Mutating a minibinder against a bacterial sialidase domain

The target was a sialidase domain-containing protein from Pseudomonadota: MPSVRQDGLEIVFSSNRAGNSPFDQDIYVSTRSSTSAPWSTPQRIDNPSINTPGSETRASLSGDGKRLYFGRKLTPEDPGDVFVSLRTGK

The starting design was a 68-residue minibinder: QWDPDSTELIKLTPVVVDGEPRVRLEVAGRVRTVSYPDAYRLLGVDPDDPADQAQFRAFVRMSRRALQ

Predicted starting complex, target first:
């Protein structure tokens, strides 16, 4: 399920679109310049602490966009751990 | 995008201490167990926004490795 920042300009989601396996999800991000503009081509987050060989699931963005929540499973049978990543502010 | 120099990837685990719900934070090899209000302050969850707080609690409760 995609998750969108409260201003409607950034969306995150977990996807197995890289094609390595149906289990192996990574977190993708897309942005737009206004709520009437098209979304950019989704990009896999280029941060090896976030997108790992494990499966990053249920990506969710806080309303202010400062926190990215997600789960991680190391195998399909893994009950999983939960993480938050903090955006360093400007 | 997310800052590649950030050390702010934090594992979240629900625990119960003396009958009170708490959250275990693990970051960069350090472990802290704090109250939910303290977790909000440390992680930037708005203490005046119930939806922001509910999102945080829902994610903490998804962890299946939680209780010590």
């Amino acid at each position: 399920m995609p998750s969108v920042r409260q201003d409607g300009l950034e969306i995150v989601f977990s996807s197995n679109r890289a094609g390595n396996s149906p289990f192996d999800q990574d977190i993708y991000v897309s942005t737009r310049s206004s709520t009437s503009a098209p979304w950019s081509t989704p990009q896999r987050i280029d941060n090896p602490s976030i997108n790992t060989p494990g499966s990053e699931t249920r990506a969710s963005l806080s309303g202010d966009g400062k926190r990215l929540y997600f789960g991680r499973k190391l195998t399909p049978e893994d009950p999983g751990d939960v993480f938050v990543s903090l955006r360093t502010g400007k | 995008q997310w800052d590649p120099d950030s050390t702010e990837l934090i594992k979240l685990t629900p625990v119960v201490v003396d009958g009170e719900p708490r959250v275990r934070l693990e970051v960069a090899g350090r472990v802290r167990t704090v109250s939910y209000p303290d977790a909000y302050r440390l992680l930037g969850v708005d203490p005046d926004d119930p939806a922001d707080q509910a999102q945080f609690r829902a994610f903490v409760r998804m962890s299946r490795r939680a209780l010590q």

The site centred on the target strand running from D81 to R87. The binder's first strand paired with it through backbone hydrogen bonds, while the binder's second helix lay across target S60, Y69 and V82. Binder loops reached target I45 and I50 on one side and the acidic D78 on the other.

All the structures and outcomes here were computed, so they are plausible predictions that no experiment has checked. Each variant was compared with the parent sequence, meaning the best design up to that point, and mutations always refer to the binder.

1. V45I left predicted binding about the same. Valine at this loop position rested against target R67, and isoleucine did likewise. Binder S6 and T7 picked up contacts with target T88 and N47, but neither these nor the extra carbon brought a benefit, and the parent sequence stayed.

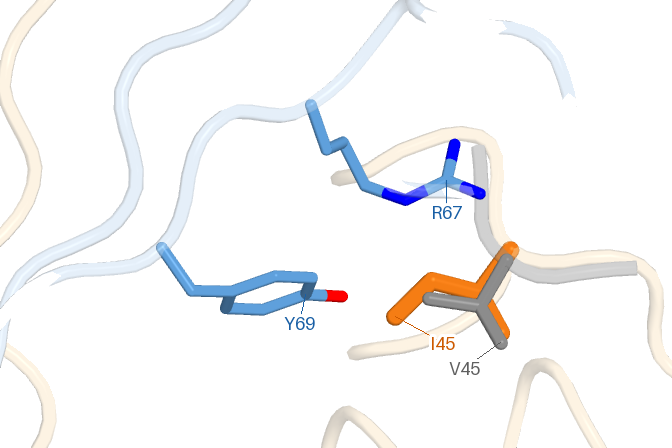
V45I beside target R67 and Y69, with the old side chain in gray, the new one in orange and target residues in blue. Only one of the repeated predictions is pictured each time, with dashes for its possible hydrogen bonds; some don't hold up in repeat predictions, and the text doesn't count them.

2. With E8S, in the first strand, the modelled interaction was essentially unchanged. Glutamate had leaned on target L86 and shared a backbone hydrogen bond with it. Serine gave up the packing but kept the bond. Strands pair through their main chains, which probably explains why a shorter side chain was tolerated. Glutamate remained.

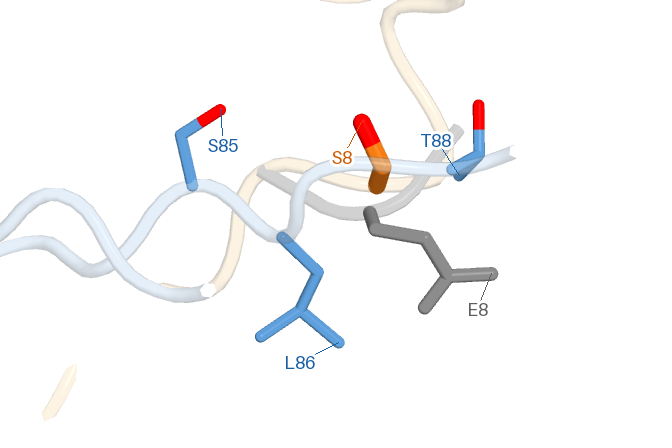
E8S with target S85, L86 and T88.

3. G44D made no real difference to predicted binding. The loop glycine's backbone hydrogen bond to target R67 survived, and aspartate added a salt bridge with target K66. However, binder D52 came close to the like-charged target D64, binder W2 lost some packing, and binder E8 lost its backbone bond to target L86. Gains and losses may have cancelled, and the mutation was dropped.

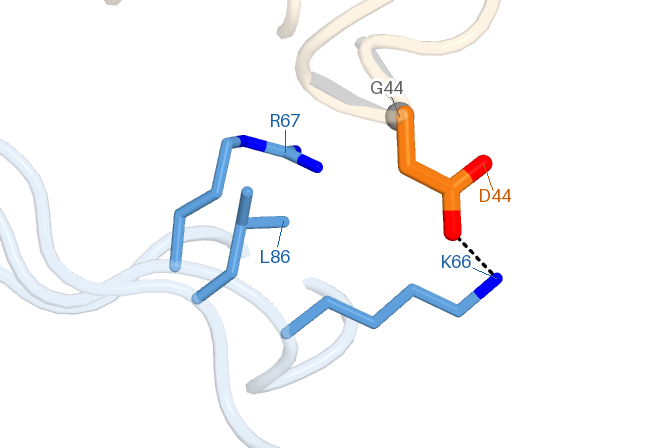
G44D with target K66, R67 and L86.

4. G44N also had little effect on the modelled interaction. Asparagine preserved the backbone bond to target R67 and added nothing of its own, while binder W2 slipped off target I50. Position 44 seemed to contribute through its main chain, whichever of these residues occupied it. Glycine stayed.

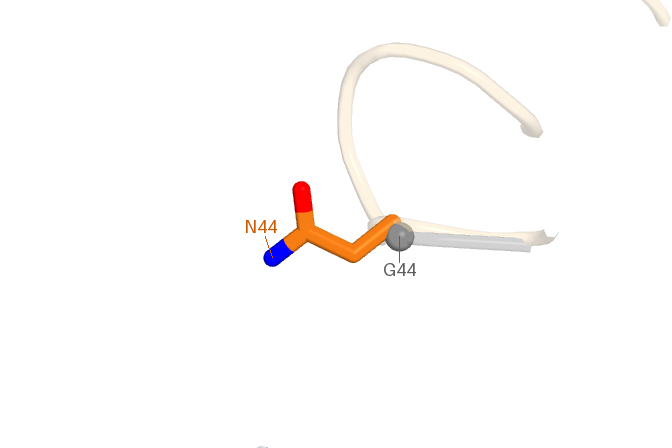
G44N, with no target residue near enough to draw.

5. F59Y was predicted to improve binding. In the second helix, phenylalanine had packed against target S60, Y69 and V82. Tyrosine kept that packing and added a hydrogen bond to the backbone of target R58. Elsewhere, binder R64 gained a salt bridge with target D78, and binder W2 lost touch with target L61. The likely advantage was a longer aromatic side chain that reached R58 without giving up its seat. This variant became the parent sequence.

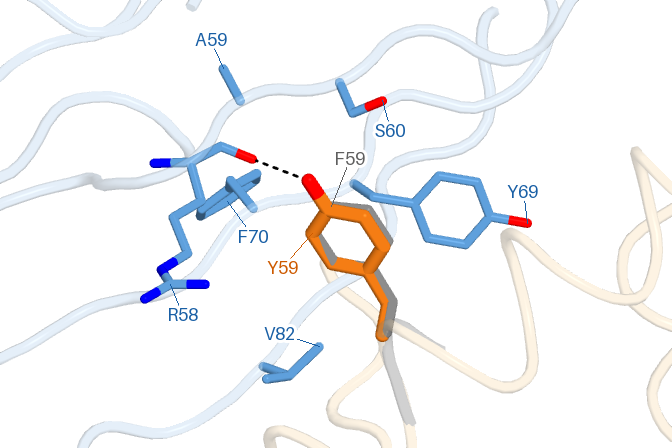
F59Y among target R58, A59, S60, Y69, F70 and V82.

6. The modelled interaction got weaker with Y59L. Leucine still touched target S60 and Y69, but lost tyrosine's bond to target R58 and its packing on V82. Salt bridges to target D78 and D81 also passed from binder R64 to R65. Although hydrophobic, leucine is shorter and has no flat ring, so it probably could not span this patch. Tyrosine was retained.

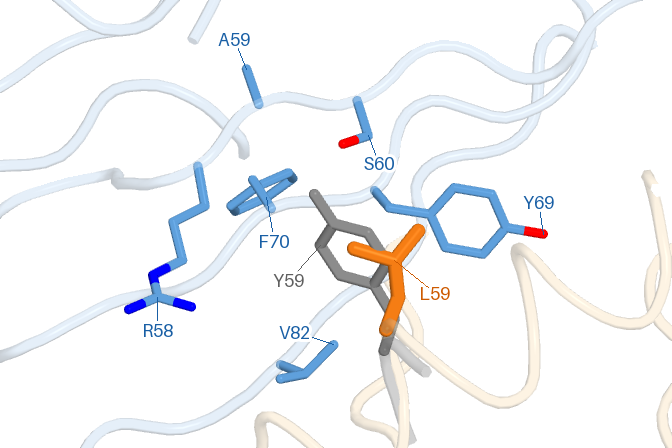
Y59L among target R58, A59, S60, Y69, F70 and V82.

7. Q55Y, a turn earlier on that helix, was predicted to impair binding. Glutamine had packed on target Y69 while hydrogen bonding to target S60 and the backbone of L61. Tyrosine maintained contact with S60 and Y69 but lost the L61 bond, and the neighbouring binder Y59 shifted off target S60 toward F70. A rigid ring seemed a poor substitute for a slender amide, which can both donate and accept hydrogen bonds. The parent sequence stood.

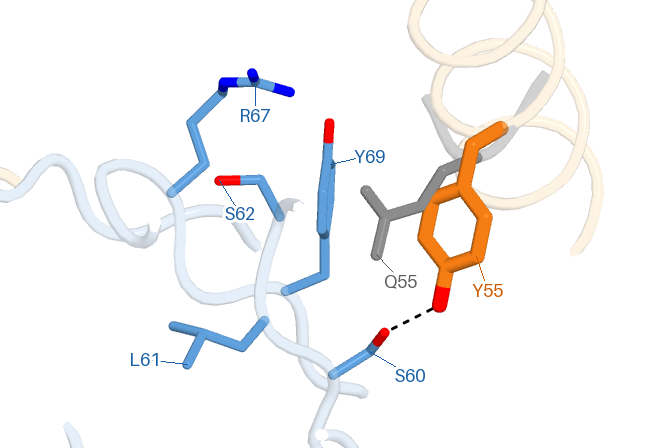
Q55Y with target S60, L61, S62, R67 and Y69.

8. Predicted binding held steady with I10M. In the first strand, isoleucine had shared a backbone bond with target V84 and packed on V84 and L86. Methionine kept only the bond. Binder L43 now touched target V84 and binder W2 regained target L61, perhaps making up for the lost packing. The mutation was not kept.

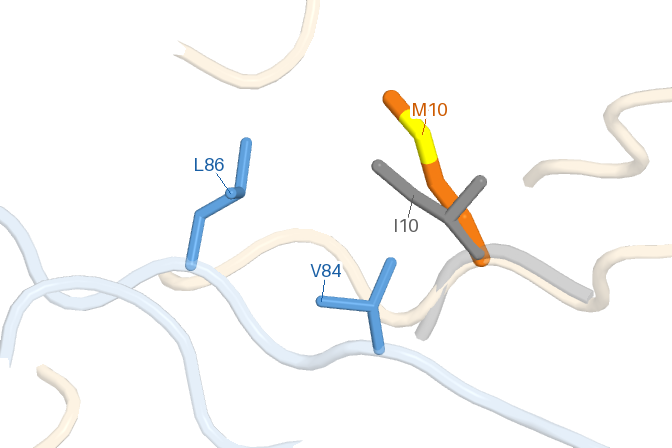
I10M with target V84 and L86.

9. I10V likewise left the modelled interaction much as it was. The smaller valine held the backbone bond and the packing with target V84 but no longer reached L86, and binder L43 again made contact with V84. Strand pairing therefore appeared to matter more here than the exact hydrophobic shape. Isoleucine remained.

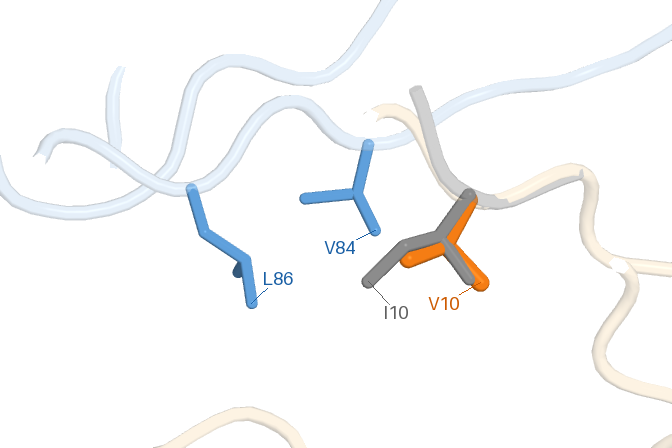
I10V with target V84 and L86.

10. L9F weakened the modelled interaction. Leucine, on the opposite face of the strand from position 10, had nestled among target S49, F70, F83 and S85. Phenylalanine lay against target N47, S49 and I50 instead, leaving both aromatic partners behind. The ring was presumably too large or too stiff for the recess that leucine filled, and the variant was discarded.

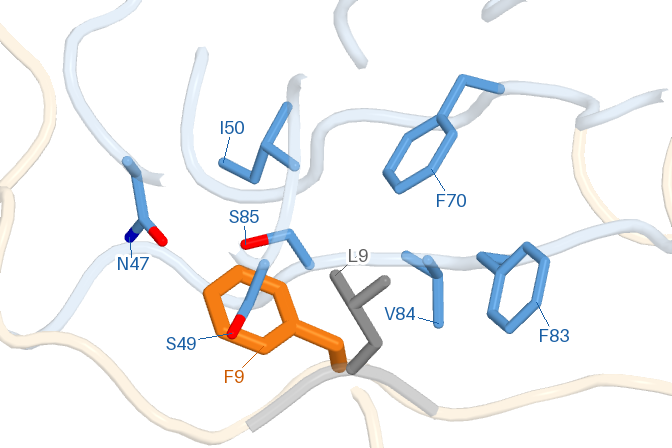
L9F among target N47, S49, I50, F70, F83, V84 and S85.

11. For L43Q, in the first helix, the prediction was no appreciable change in binding. Like leucine, glutamine bonded to target R67 through its backbone and packed on target L86, so a polar side chain could evidently serve. Binder W2 gained contacts with target E10, N47 and L61, while binder D3 lost its bond to target N47 and binder R64 let go of target D78 and G80. Leucine stayed.

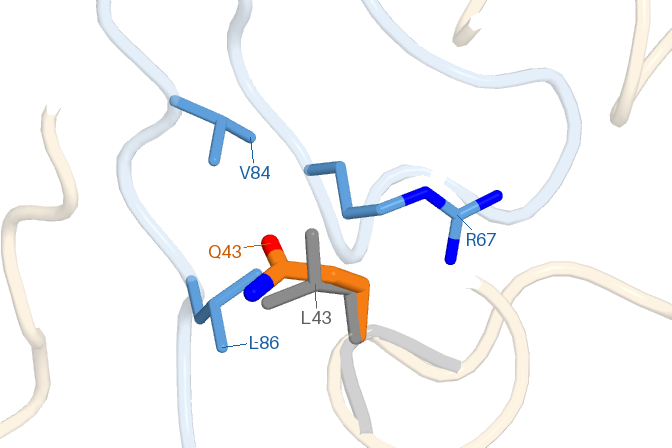
L43Q with target R67, V84 and L86.

12. Y59W was predicted to bind about as well as the parent sequence. Tryptophan lacked tyrosine's hydrogen bond to target R58, but packed on R58 and F70 as well as S60, Y69 and V82. Binder Q55 lost its bond to target S60, and binder M62 its contact with target R58. Broader packing may have compensated, suggesting that position 59 needed a large aromatic reaching R58 more than any particular bond. Tyrosine was carried on.

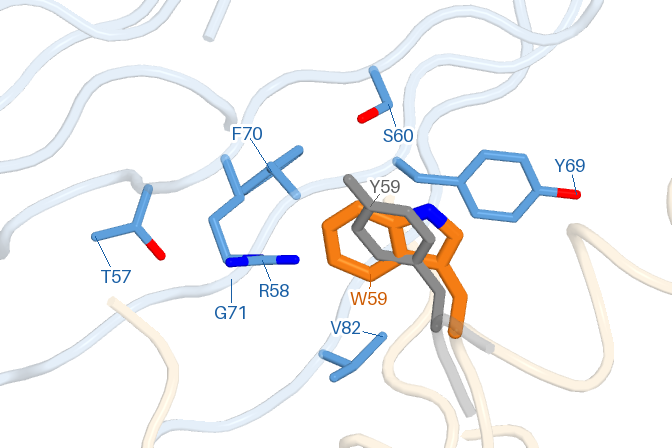
Y59W among target T57, R58, S60, Y69, F70, G71 and V82.

13. D3H neither strengthened nor weakened the modelled interaction to any clear degree. Aspartate, in the N-terminal loop, had made a backbone hydrogen bond to target N47, which histidine only grazed. Binder S6 meanwhile gained a backbone bond to target T88. The loop seemed able to trade one hold for another, and the parent sequence was unchanged.

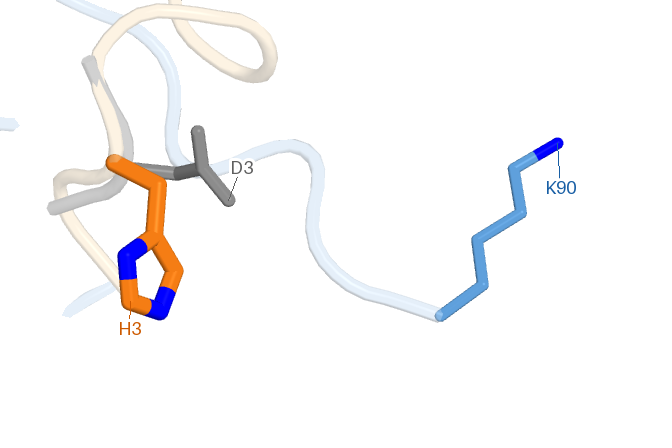
D3H with target K90.

14. R65Y had no clear effect on predicted binding. In the parent sequence, this arginine near the C-terminus only brushed target P79, and tyrosine found no lasting partner. Binder R64 lost its contacts with target D78, P79 and G80, while binder M62 and A66 settled against target V82 and P79. The tail appeared to have several comparable arrangements. Arginine remained.

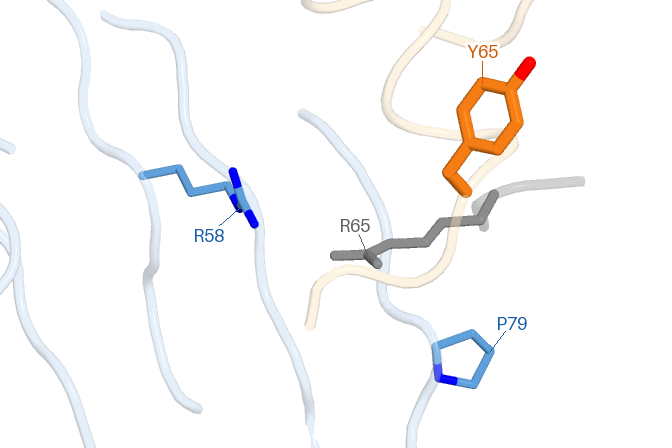
R65Y with target R58 and P79.

15. Binding was predicted to suffer with Q55W. Tryptophan abandoned glutamine's bonds to target S60 and L61 and its packing on Y69, and lay against target M1 and P2 instead. Among other shifts, binder L43 lost its backbone bond to target R67. Both aromatics tried at position 55 had thus forfeited the L61 bond, which pointed to a snug, polar spot unsuited to rings. Glutamine stayed.

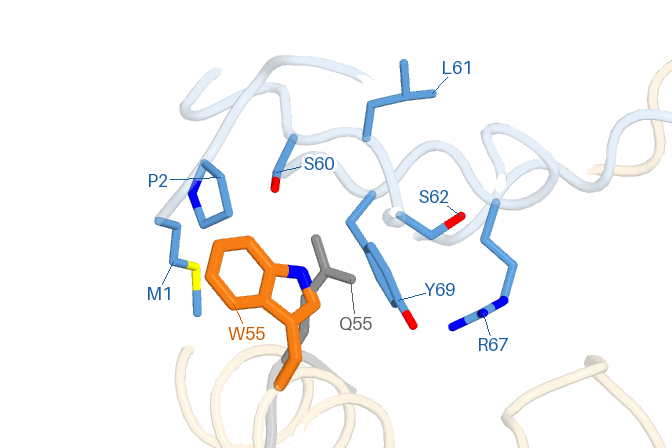
Q55W with target M1, P2, S60, L61, S62, R67 and Y69.

16. The modelled interaction was indifferent to D5N. Neither aspartate nor asparagine at this loop position had a persistent contact with the target, so removing the charge presumably had little to act on. The mutation was not adopted.

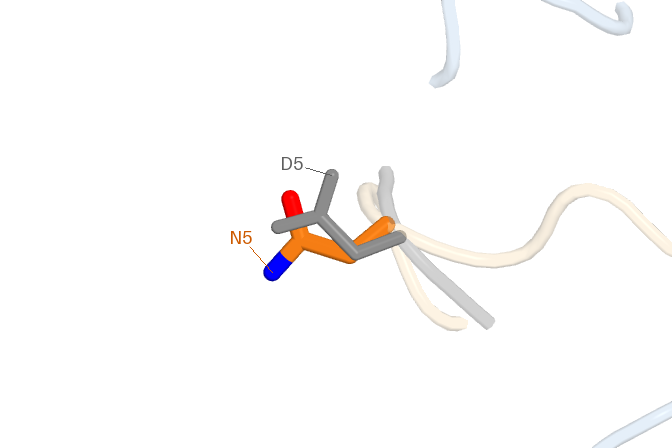
D5N, with no target residue near enough to draw.

17. D52Y was predicted to impair binding. Aspartate, in the second helix, had formed a salt bridge with target R67. Tyrosine instead packed on target G63 and D64 and bonded to the D64 backbone. Binder L43 also lost its bond to target R67, and binder W2 some packing, although binder R65 gained salt bridges. The acid had probably helped hold R67 where the binder's backbone could engage it, something a neutral ring would do poorly. Aspartate was retained.

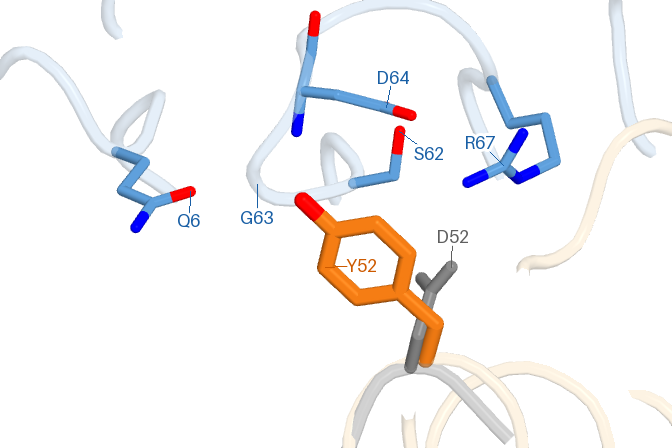
D52Y with target Q6, S62, G63, D64 and R67.

18. With E8R, the modelled interaction got stronger. In the current parent sequence, glutamate no longer had a stable target contact, whereas arginine restored the backbone bond with target L86. Binder W2 gained contacts with target E10, N47 and L61, while binder D3 left target N47 and binder I10 lost its packing on target V84. These contacts did not fully explain the gain: serine had made the same backbone bond, and L43Q had brought the same W2 contacts, both without benefit. The charge reversal may have helped, though arginine formed no salt bridge with the target. This variant became the parent sequence.

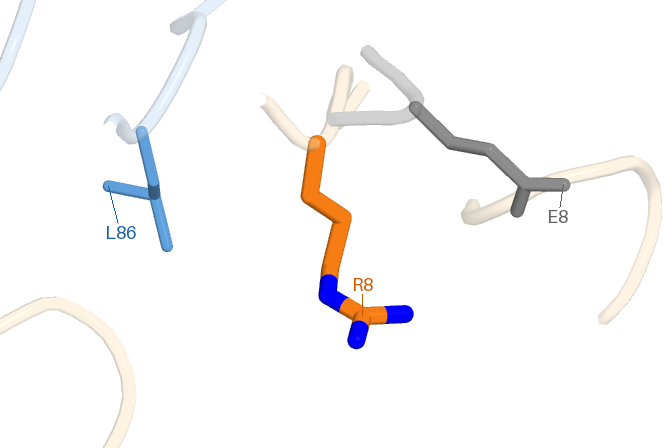
E8R beside target L86.

19. W2E made the modelled interaction weaker. From the N-terminal loop, tryptophan had packed against target I45, I50, L61, R67, L68, S85 and R87, with hydrogen bonds to target E10 and N47. Glutamate held none of these, and binder P4 and S6 also came away from target N47 and T88. Tryptophan had apparently anchored the loop in a largely hydrophobic pocket, where a charged side chain would be costly to bury. The variant was set aside.

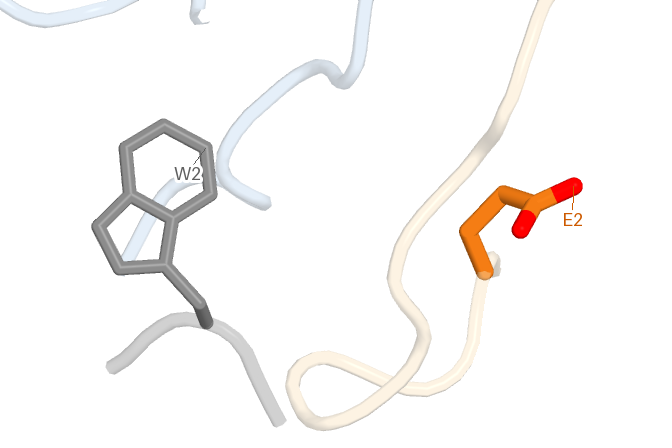
W2E, with the old binder laid onto the new pose and no target residue near enough to draw.

The best design overall was variant 18, carrying F59Y+E8R: QWDPDSTRLIKLTPVVVDGEPRVRLEVAGRVRTVSYPDAYRLLGVDPDDPADQAQFRAYVRMSRRALQ

It was predicted to bind far better than the starting design, and its interface was modelled with confidence.

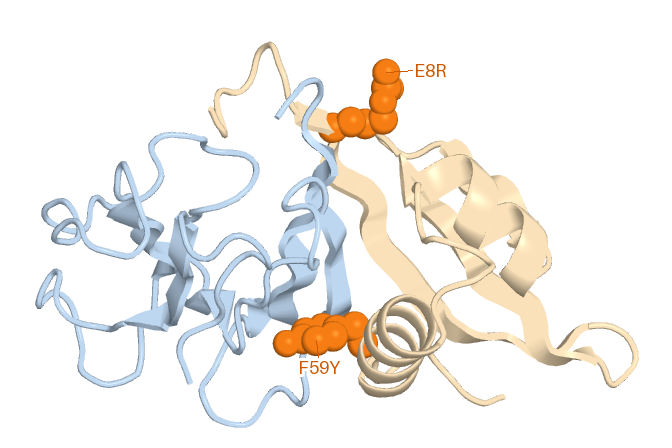
The final complex, with the target in pale blue, the binder in pale orange and the side chains that differ from the start as orange spheres.

So what did this target want from a binder? The predictions favored a strand that paired with target V82, V84 and L86, flanked by well-fitted hydrophobic side chains. Binder position 2 did better with tryptophan than with an acid in the pocket by target I45, I50 and L68, and position 9 did better with leucine than with phenylalanine against target F70 and F83. At position 8 they favored arginine, for reasons that remained uncertain.

Along the second helix, the predictions favored an acid at position 52 to meet target R67, a slim polar glutamine at 55 for target S60 and L61, and tyrosine or tryptophan at 59 to span target R58, Y69 and V82. Binder positions 3, 5, 10, 43, 44, 45 and 65 tolerated the mutations tried, without predicted gain. The changes to avoid were stripping the ring from position 2 or 59 and forcing one into position 9, 52 or 55.